Side-chain swaps in a minibinder against a putative acetyltransferase

The target is a putative acetyltransferase from Gammaproteobacteria.

Target sequence: MADSESQSRSTLPMAADDCAEVVRQRFAGRPAVPGQPEPDGEGFQVRRIEYGSDLYKALLELRQRVLRAPLGLSLWDENLTLESQQWHFAFLDTVGRPVACLTVVPLEGTRAKLRQMAVQPDCQGRGLGRQLLQAVEKVLKQDGFKTLELHARQSAVPFYEKSGYRVYGDIFQEVTIPHLKMARQLV

Starting binder sequence: MSPERAFLLELDEALYRIYARIPPDDERSRRERARLRRMMREVDRALGLFGEFDDDYDEEWWQ

Modelled complex:
């Protein structure tokens, strides 16, 4: 473990079978959980959030406000148990509240999918989404990931293009609204 | 879904399809793409989808 904080807790596949599966997926010798991102020094911190923790619950409230409530949907109607196998990251403000978040789904080989990307509306205009994305990409690159994939809303495509992602495929419907598949190679 | 939301979602898609046809090959085209980005952001604000990672870094970054 590269970090002694709570990242070795309930969100890790720490059973012996889970560790063997991670090794077969080319995380040779590393734990299944990526390390903590580096602090940015401005009082906001990018942190990996343990599934089921109090911070994870606060992260879910942010996702509900930003990604579901505007669509008339409830995150609480979704099955969240599989999120114990995903990696959750947040930007925390000076009092430790999540103000931006994203979740990483490890895929086959050296691929990962980014999902549930949100920034608190009253924190817009401060570059938090870009900073969070860059911090998570750095951690994933250090852990051997080479390809990141995501589903972007059309209005977010320019943001991801400036971050090195490119569209592949055509518009499709997800969570009742149009999206585009995008991917980036980590060099 | 209200008719107003449906219209705004269709407008957002139409704006994207225009944006996607403009390659960023010169300064004029980059300015047009930036204008379309701002229009899509305004449509998202009307939809209440303001808080996704289409956050606005400072304006210089988007130029």
């Amino acid at each position: 473990m590269a970090d002694s904080e709570s990242q070795s807790r309930s969100t890790l596949p720490m059973a012996a079978d889970d560790c063997a599966e991670v090794v077969r997926q080319r995380f040779a010798g590393r734990p299944a959980v990526p390390g903590q991102p580096e602090p940015d020094g401005e009082g906001f911190q990018v942190r990996r959030i343990e599934y089921g923790s109090d911070l994870y619950k606060a992260l879910l409230e942010l996702r509900q406000r930003v990604l579901r409530a505007p669509l008339g949907l409830s995150l609480w109607d979704e099955n969240l148990t599989l999120e114990s196998q995903q990696w959750h990251f947040a930007f925390l403000d000076t009092v430790g509240r999540p103000v931006a978040c994203l979740t990483v789904v490890p895929l086959e080989g050296t691929r990962a999918k980014l999902r549930q990307m949100a920034v608190q509306p009253d924190c817009q205009g401060r570059g938090l989404g870009r900073q969070l994305l860059q911090a998570v990409e750095k951690v994933l690159k250090q852990d051997g990931f080479k390809t990141l994939e995501l589903h972007a809303r059309q209005s977010a495509v320019p943001f991801y293009e400036k971050s090195g992602y490119r569209v592949y495929g055509d518009i499709f419907q997800e969570v009742t609204i149009p999206h585009l598949k995008m991917a980036r190679q980590l060099v | 879904m209200s008719p107003e939301r449906a219209f705004l979602l269709e407008l957002d898609e139409a704006l994207y399809r225009i944006y996607a046809r403009i390659p960023p090959d010169d300064e004029r085209s980059r300015r047009e793409r930036a204008r379309l980005r701002r229009m899509m952001r305004e449509v998202d604000r009307a939809l209440g989808l303001f808080g996704e990672f289409d956050d606005d870094y400072d304006e210089e970054w988007w130029q």

All structures and binding outcomes described here are computed predictions, and none has been measured.

Round 1. D56E lengthens a binder loop aspartate that hydrogen-bonds to the backbone of target Gly125. Against the starting design, which is the first incumbent, the variant is predicted to bind more weakly. Glu56 forms salt bridges with target Arg130 and Lys162, while binder Phe53 trades target Phe159 for Ser155 and binder Phe50 leaves target Gln124. The new charge pairs may pull the loop away from better aromatic packing.

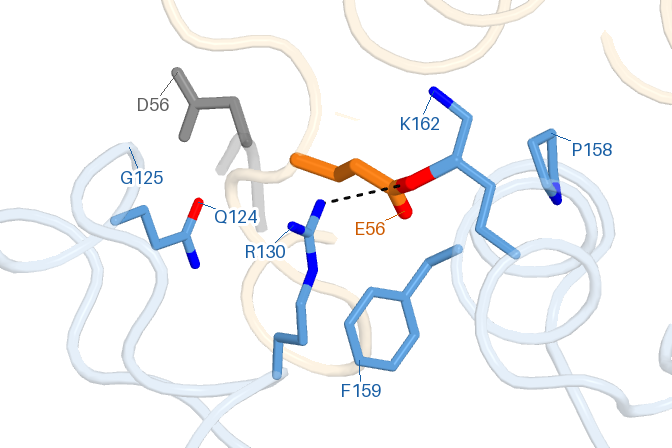
D56E near target Gly125, Arg130, Phe159 and Lys162, with the old side chain in gray, the new one in orange and target residues in blue. Here and below, any dashes link polar atoms that lie close in one sampled model; a bond that most other predictions lack is treated as absent in the text.

Round 2. D54L/Y57Q alters the same loop, where Asp54 rests against target Ala156 and Tyr57 against target Arg130. As modeled, the pair appears to impair binding. Both new side chains reach target Phe159, and Gln57 hydrogen-bonds to Arg130, but binder Phe50 loses target Gln124. The added contacts do not explain the decline, and neither swap can be blamed separately.

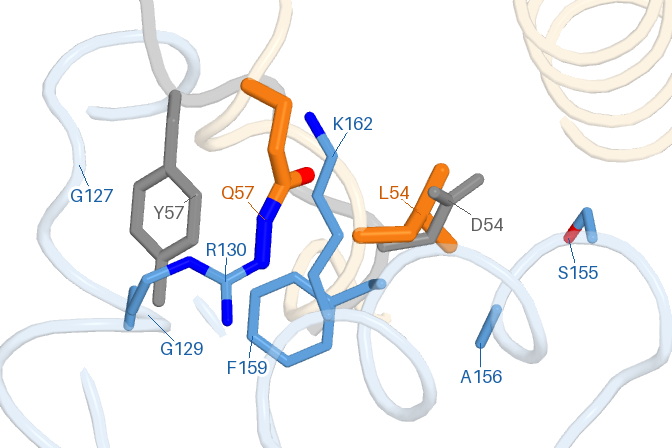
D54L/Y57Q with target Arg130, Ala156 and Phe159.

Round 3. D12Q removes the charge of Asp12, in the binder's first helix, which forms a salt bridge with target Arg153. In the prediction the swap appears neutral, so the incumbent stays. Gln12 only grazes target Gln154 and Ser155, and contacts lost elsewhere include the salt bridge from binder Arg17 to target Asp170. These charge pairs seem dispensable.

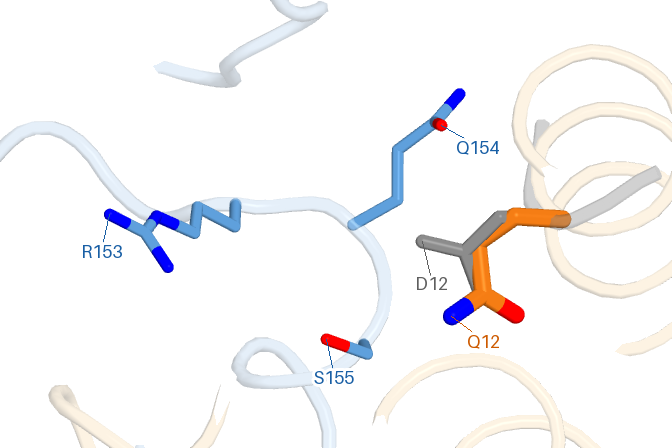
D12Q with target Arg153, Gln154 and Ser155.

Round 4. W61Y shrinks a ring near the binder's C-terminus that lies against target Arg130, Phe159 and Lys162. In this variant, the binder's predicted hold on the target is weaker. No reliable bound arrangement emerges, so the contacts of Tyr61 are unknown. The broad indole probably covers the phenyl ring and the long basic side chains better than a phenol can.

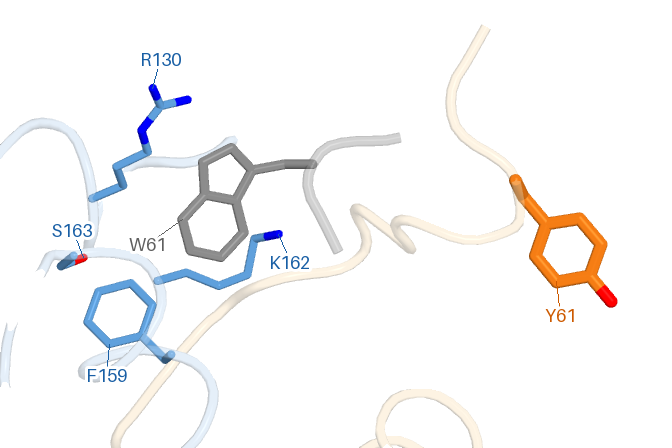
W61Y, laid onto the earlier design's pose, with target Arg130, Phe159 and Lys162.

Round 5. Y19F deletes the hydroxyl of Tyr19, a first-helix residue that sits against target Pro158 and hydrogen-bonds to target Glu161. With Y19F, the computed affinity falls sharply. The variant cannot be placed on the target with confidence. Because the ring is retained, the hydroxyl and its bond to the carboxylate are the likely missing ingredient.

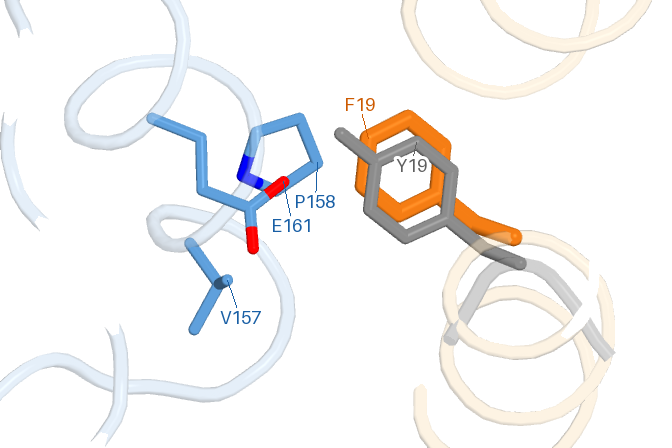
Y19F with target Val157, Pro158 and Glu161.

Round 6. E13Q/D56E neutralizes first-helix Glu13, which touches target Ile171, and again lengthens Asp56, the partner of target Gly125. In the model, the variant looks like a worse binder than the incumbent. Its placement is too uncertain to assign contacts. D56E was unfavorable alone and could account for the loss, so little can be concluded here about E13Q.

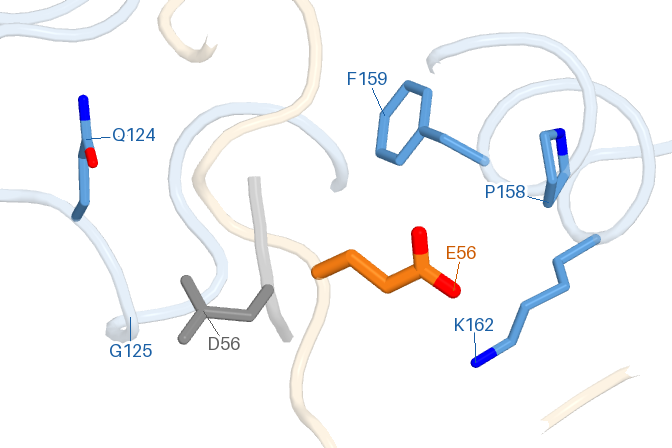
The D56E swap of this pair with target Gln124, Gly125, Phe159 and Lys162.

Round 7. D44S changes Asp44 in the binder's second helix, which forms a salt bridge with target Arg153 and both touches and hydrogen-bonds to target Ser155. Compared with the incumbent, the variant is expected to bind far more weakly. The modeling settles on no dependable complex. A short, neutral serine plausibly cannot replace a carboxylate as the hydrogen-bond acceptor at this polar patch.

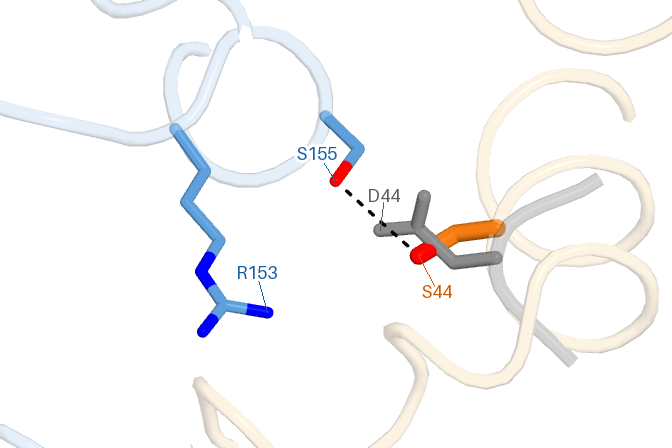
D44S with target Arg153 and Ser155.

Round 8. L9N puts a polar amide in place of first-helix Leu9, which only brushes target Arg153, Ile177 and Pro178. The modeled swap appears to impair binding. The bound geometry is unresolved, and such light original contacts hardly explain the result. Asparagine favors helices less than leucine does, so the cost may lie in the binder's own fold.

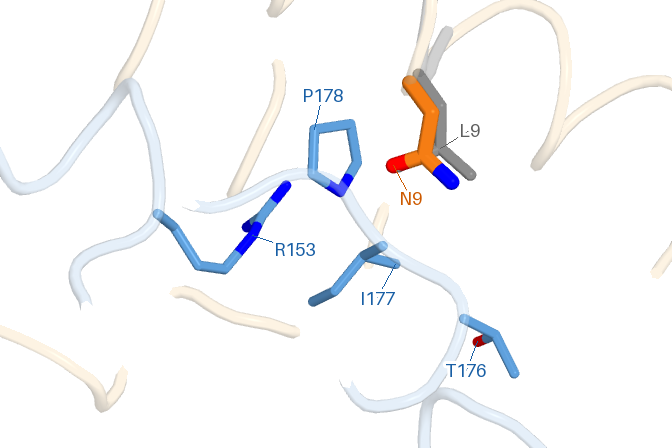
L9N with target Arg153, Ile177 and Pro178.

Round 9. E52L replaces a binder loop glutamate that lies against target Leu67 and Arg153. By the calculation, E52L appears to compromise binding. There is no trustworthy structure from which to read new contacts, and the cause is unclear. A nearby target leucine is evidently no guarantee that a hydrophobic replacement will fit.

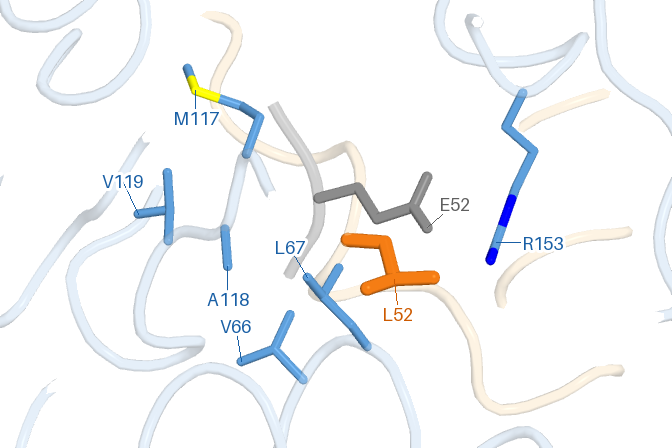
E52L with target Leu67, Met117 and Arg153.

Round 10. D56L gives the loop a nonpolar side chain where Asp56 hydrogen-bonds to the backbone of target Gly125. The binder's predicted hold is essentially unchanged, and the starting design remains the incumbent. Leu56 finds no lasting partner. Binder Asp54 gains target Gln124, while binder Phe50 loses target Pro121 and Gln124 and binder Gly51 loses its backbone bond to target Val119. The Asp56 bond thus seems expendable, suggesting that the penalty for D56E comes from what glutamate adds.

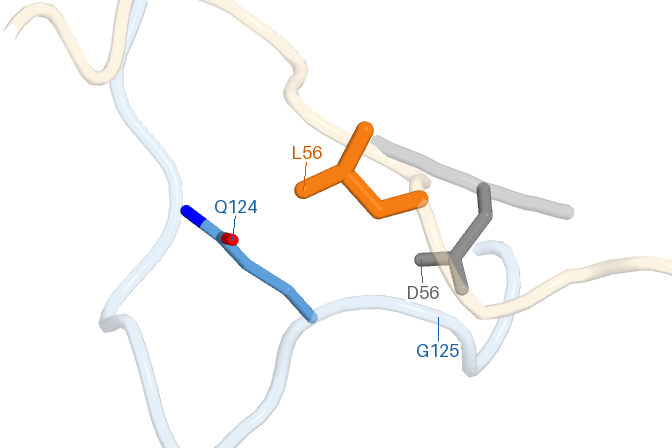
D56L with target Gln124 and Gly125.

Round 11. R37Y/E52P replaces second-helix Arg37, which rests on target Pro158, and loop Glu52, which contacts target Leu67 and Arg153. With this pair, the predicted affinity rises, and the variant becomes the incumbent. Tyr37 stays on Pro158 and Pro52 meets target Met117, although binder Phe50 loses target Gln124 and binder Gly51 loses its backbone bond to target Val119. An aromatic face suits a proline ring, and Pro52 may restrain the loop as leucine could not, but neither swap is tested alone.

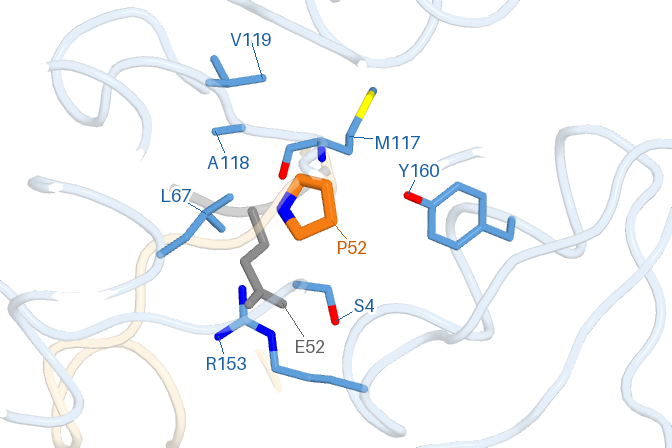
The E52P swap of this pair with target Leu67, Met117, Val119 and Arg153.

Round 12. L47Y/G48V adds bulk where the second helix meets the loop. Leu47 has no consistent target contact, and Gly48 just skims target Pro70. The variant is predicted to be a much worse binder than the incumbent. Its position on the target cannot be established. Branched valine may prevent a turn that glycine allows, or tyrosine may crowd the junction, and the pair does not distinguish these possibilities.

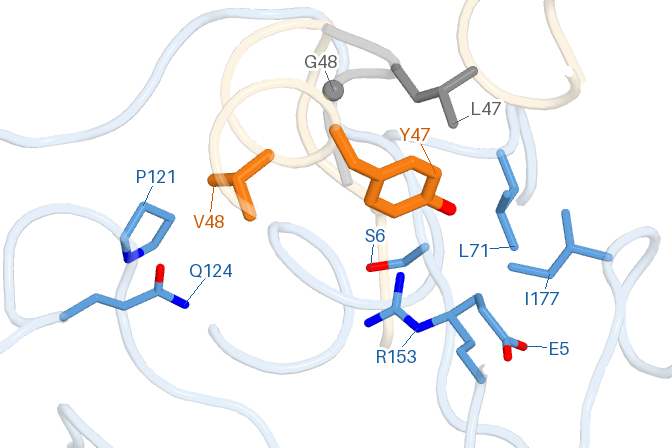
L47Y/G48V, laid onto the earlier design's pose, with target Leu71, Pro121, Gln124, Arg153 and Ile177.

Round 13. E13Q, now without D56E, converts the first-helix glutamate that touches target Ile171 to an amide. Variant and incumbent are predicted to bind about equally, and the swap is not kept. The binder shifts on the target, and Gln13 lies against target Gln154 and Pro178. Charge alone appears to matter little at this position.

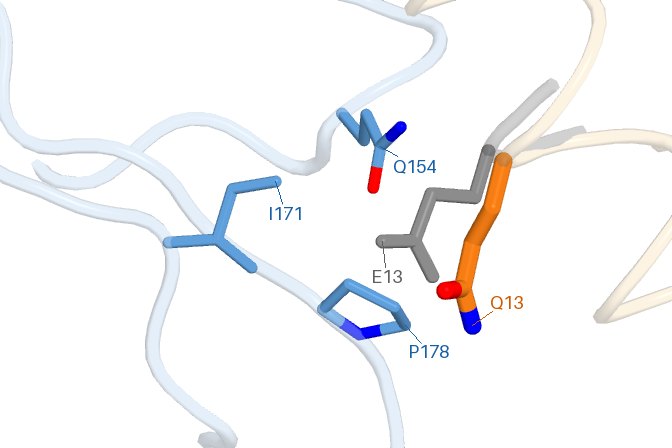
E13Q with target Gln154, Ile171 and Pro178.

Round 14. D12Q returns on the R37Y/E52P background, where Asp12 makes only glancing contact with target Gln154 and Ser155. Modeled here, it appears to enhance binding and is carried forward. Gln12 touches the same residues just as lightly, but the binder repositions, with its Leu49 gaining target Pro70 and its Glu13 leaving target Ile171. The benefit may be indirect, through this shift or glutamine's greater preference for helices. Its neutral showing in round 3 suggests that the effect depends on the rest of the design.

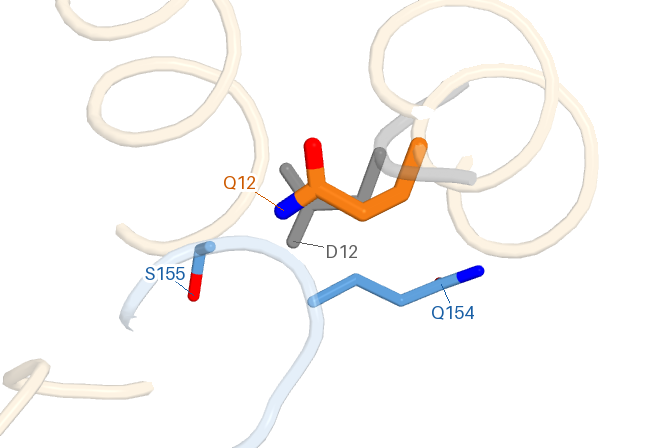
D12Q with target Gln154 and Ser155.

Round 15. D44E/F53V lengthens second-helix Asp44, which hydrogen-bonds to target Ser155, and shrinks loop Phe53, which nestles among target Met117, Phe159 and Tyr160. The computed hold on the target is weaker. Both new residues keep those partners. Binder Met40 loses Ser155, binder Glu13 regains target Ile171, and binder Pro52 gains target Arg153 and a backbone bond to target Val119. Valine may underfill the hydrophobic pocket, or glutamate may displace the helix, but their effects cannot be separated.

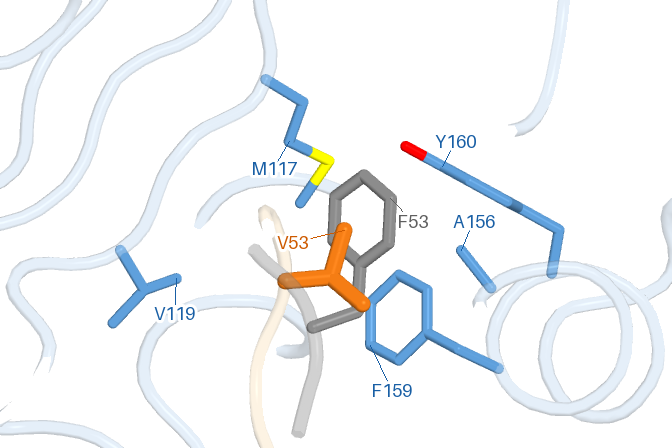
The F53V swap of this pair with target Met117, Phe159 and Tyr160.

Round 16. E13D shortens first-helix Glu13, which now only brushes target Gln154 and Ile171. In the prediction, E13D appears to boost binding, and the variant becomes the incumbent. Asp13 hydrogen-bonds to Gln154, and binder Asp54 gains a backbone-to-backbone bond with target Gly125. Since glutamine was neutral here on an earlier background, the shorter reach is the likelier advantage, placing the carboxylate where it can accept a bond.

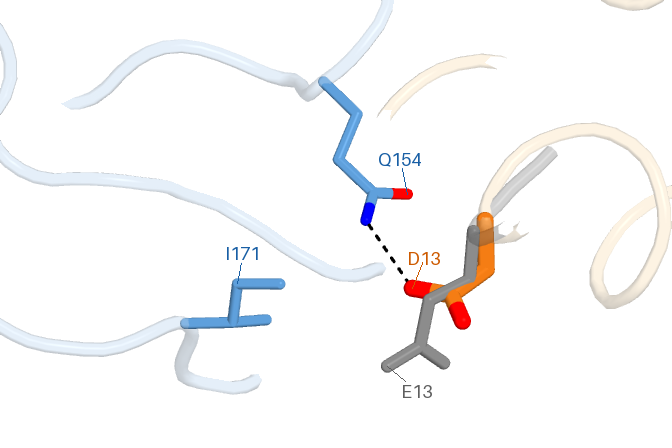
E13D with target Gln154 and Ile171.

Round 17. R17Y/D54E changes first-helix Arg17, which grazes target Ile171, and loop Asp54, which lies against target Gln124 and shares a backbone bond with target Gly125. As modeled, the variant looks like a worse binder than the incumbent. Neither new residue keeps a stable contact. Binder Gly51 also loses its hydrogen bond to Gln124, and binder Pro52 leaves target Met117. The losses suggest an unseated loop, although R17Y may contribute.

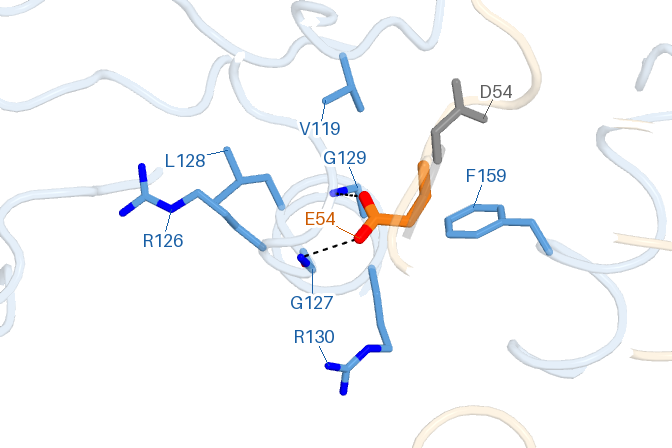
The D54E swap of this pair with target Arg126, Gly127, Gly129 and Arg130.

The best design overall is the incumbent from round 16, which carries D12Q/E13D/R37Y/E52P. It is predicted to bind far better than the starting design, and its interface is modeled with confidence.

Final binder sequence: MSPERAFLLELQDALYRIYARIPPDDERSRRERARLYRMMREVDRALGLFGPFDDDYDEEWWQ

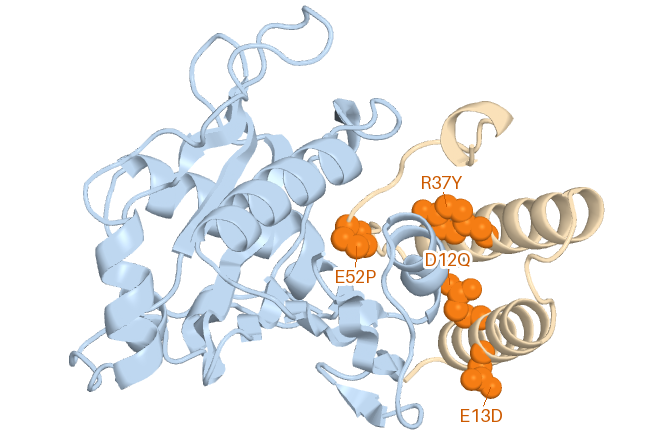
The final complex, with the target in pale blue, the binder in pale orange and the side chains changed by D12Q/E13D/R37Y/E52P as orange spheres.

The predictions favor a binder that surrounds the target helix from Gln154 to Lys162 with aromatic rings and well-placed polar groups. Binder Tyr19, Tyr37, Met40 and Trp62 gather around target Pro158, and binder Tyr16 covers target Gln154, Val157, Ile171 and Leu180. Single swaps give the strongest support to tyrosine at binder position 19, bonding to target Glu161, and aspartate at 44, bonding to target Ser155. They also favor tryptophan at 61 against target Arg130, Phe159 and Lys162, a short acid at 13 for target Gln154, leucine at 9 and, in the later background, glutamine at 12.

In the binder loop, the favored arrangement sets Pro52 and Phe53 against target Met117, with Phe53 also reaching target Phe159 and Tyr160, and keeps Asp54 beside target Gln124 and Gly125. Support for these binder residues, and for Tyr37, comes from paired swaps. The roles of binder Tyr16, Met40, Leu49, Phe50 and Trp62 rest on modeled contacts alone, as does the salt bridge from binder Arg33 to target Glu161.

The predictions disfavor trimming the binder's side chains at 19, 44 and 61, placing leucine at 52 or glutamate at 56, and enlarging 47 and 48 together. They appear to reward the fit of the whole loop more than any added salt bridge.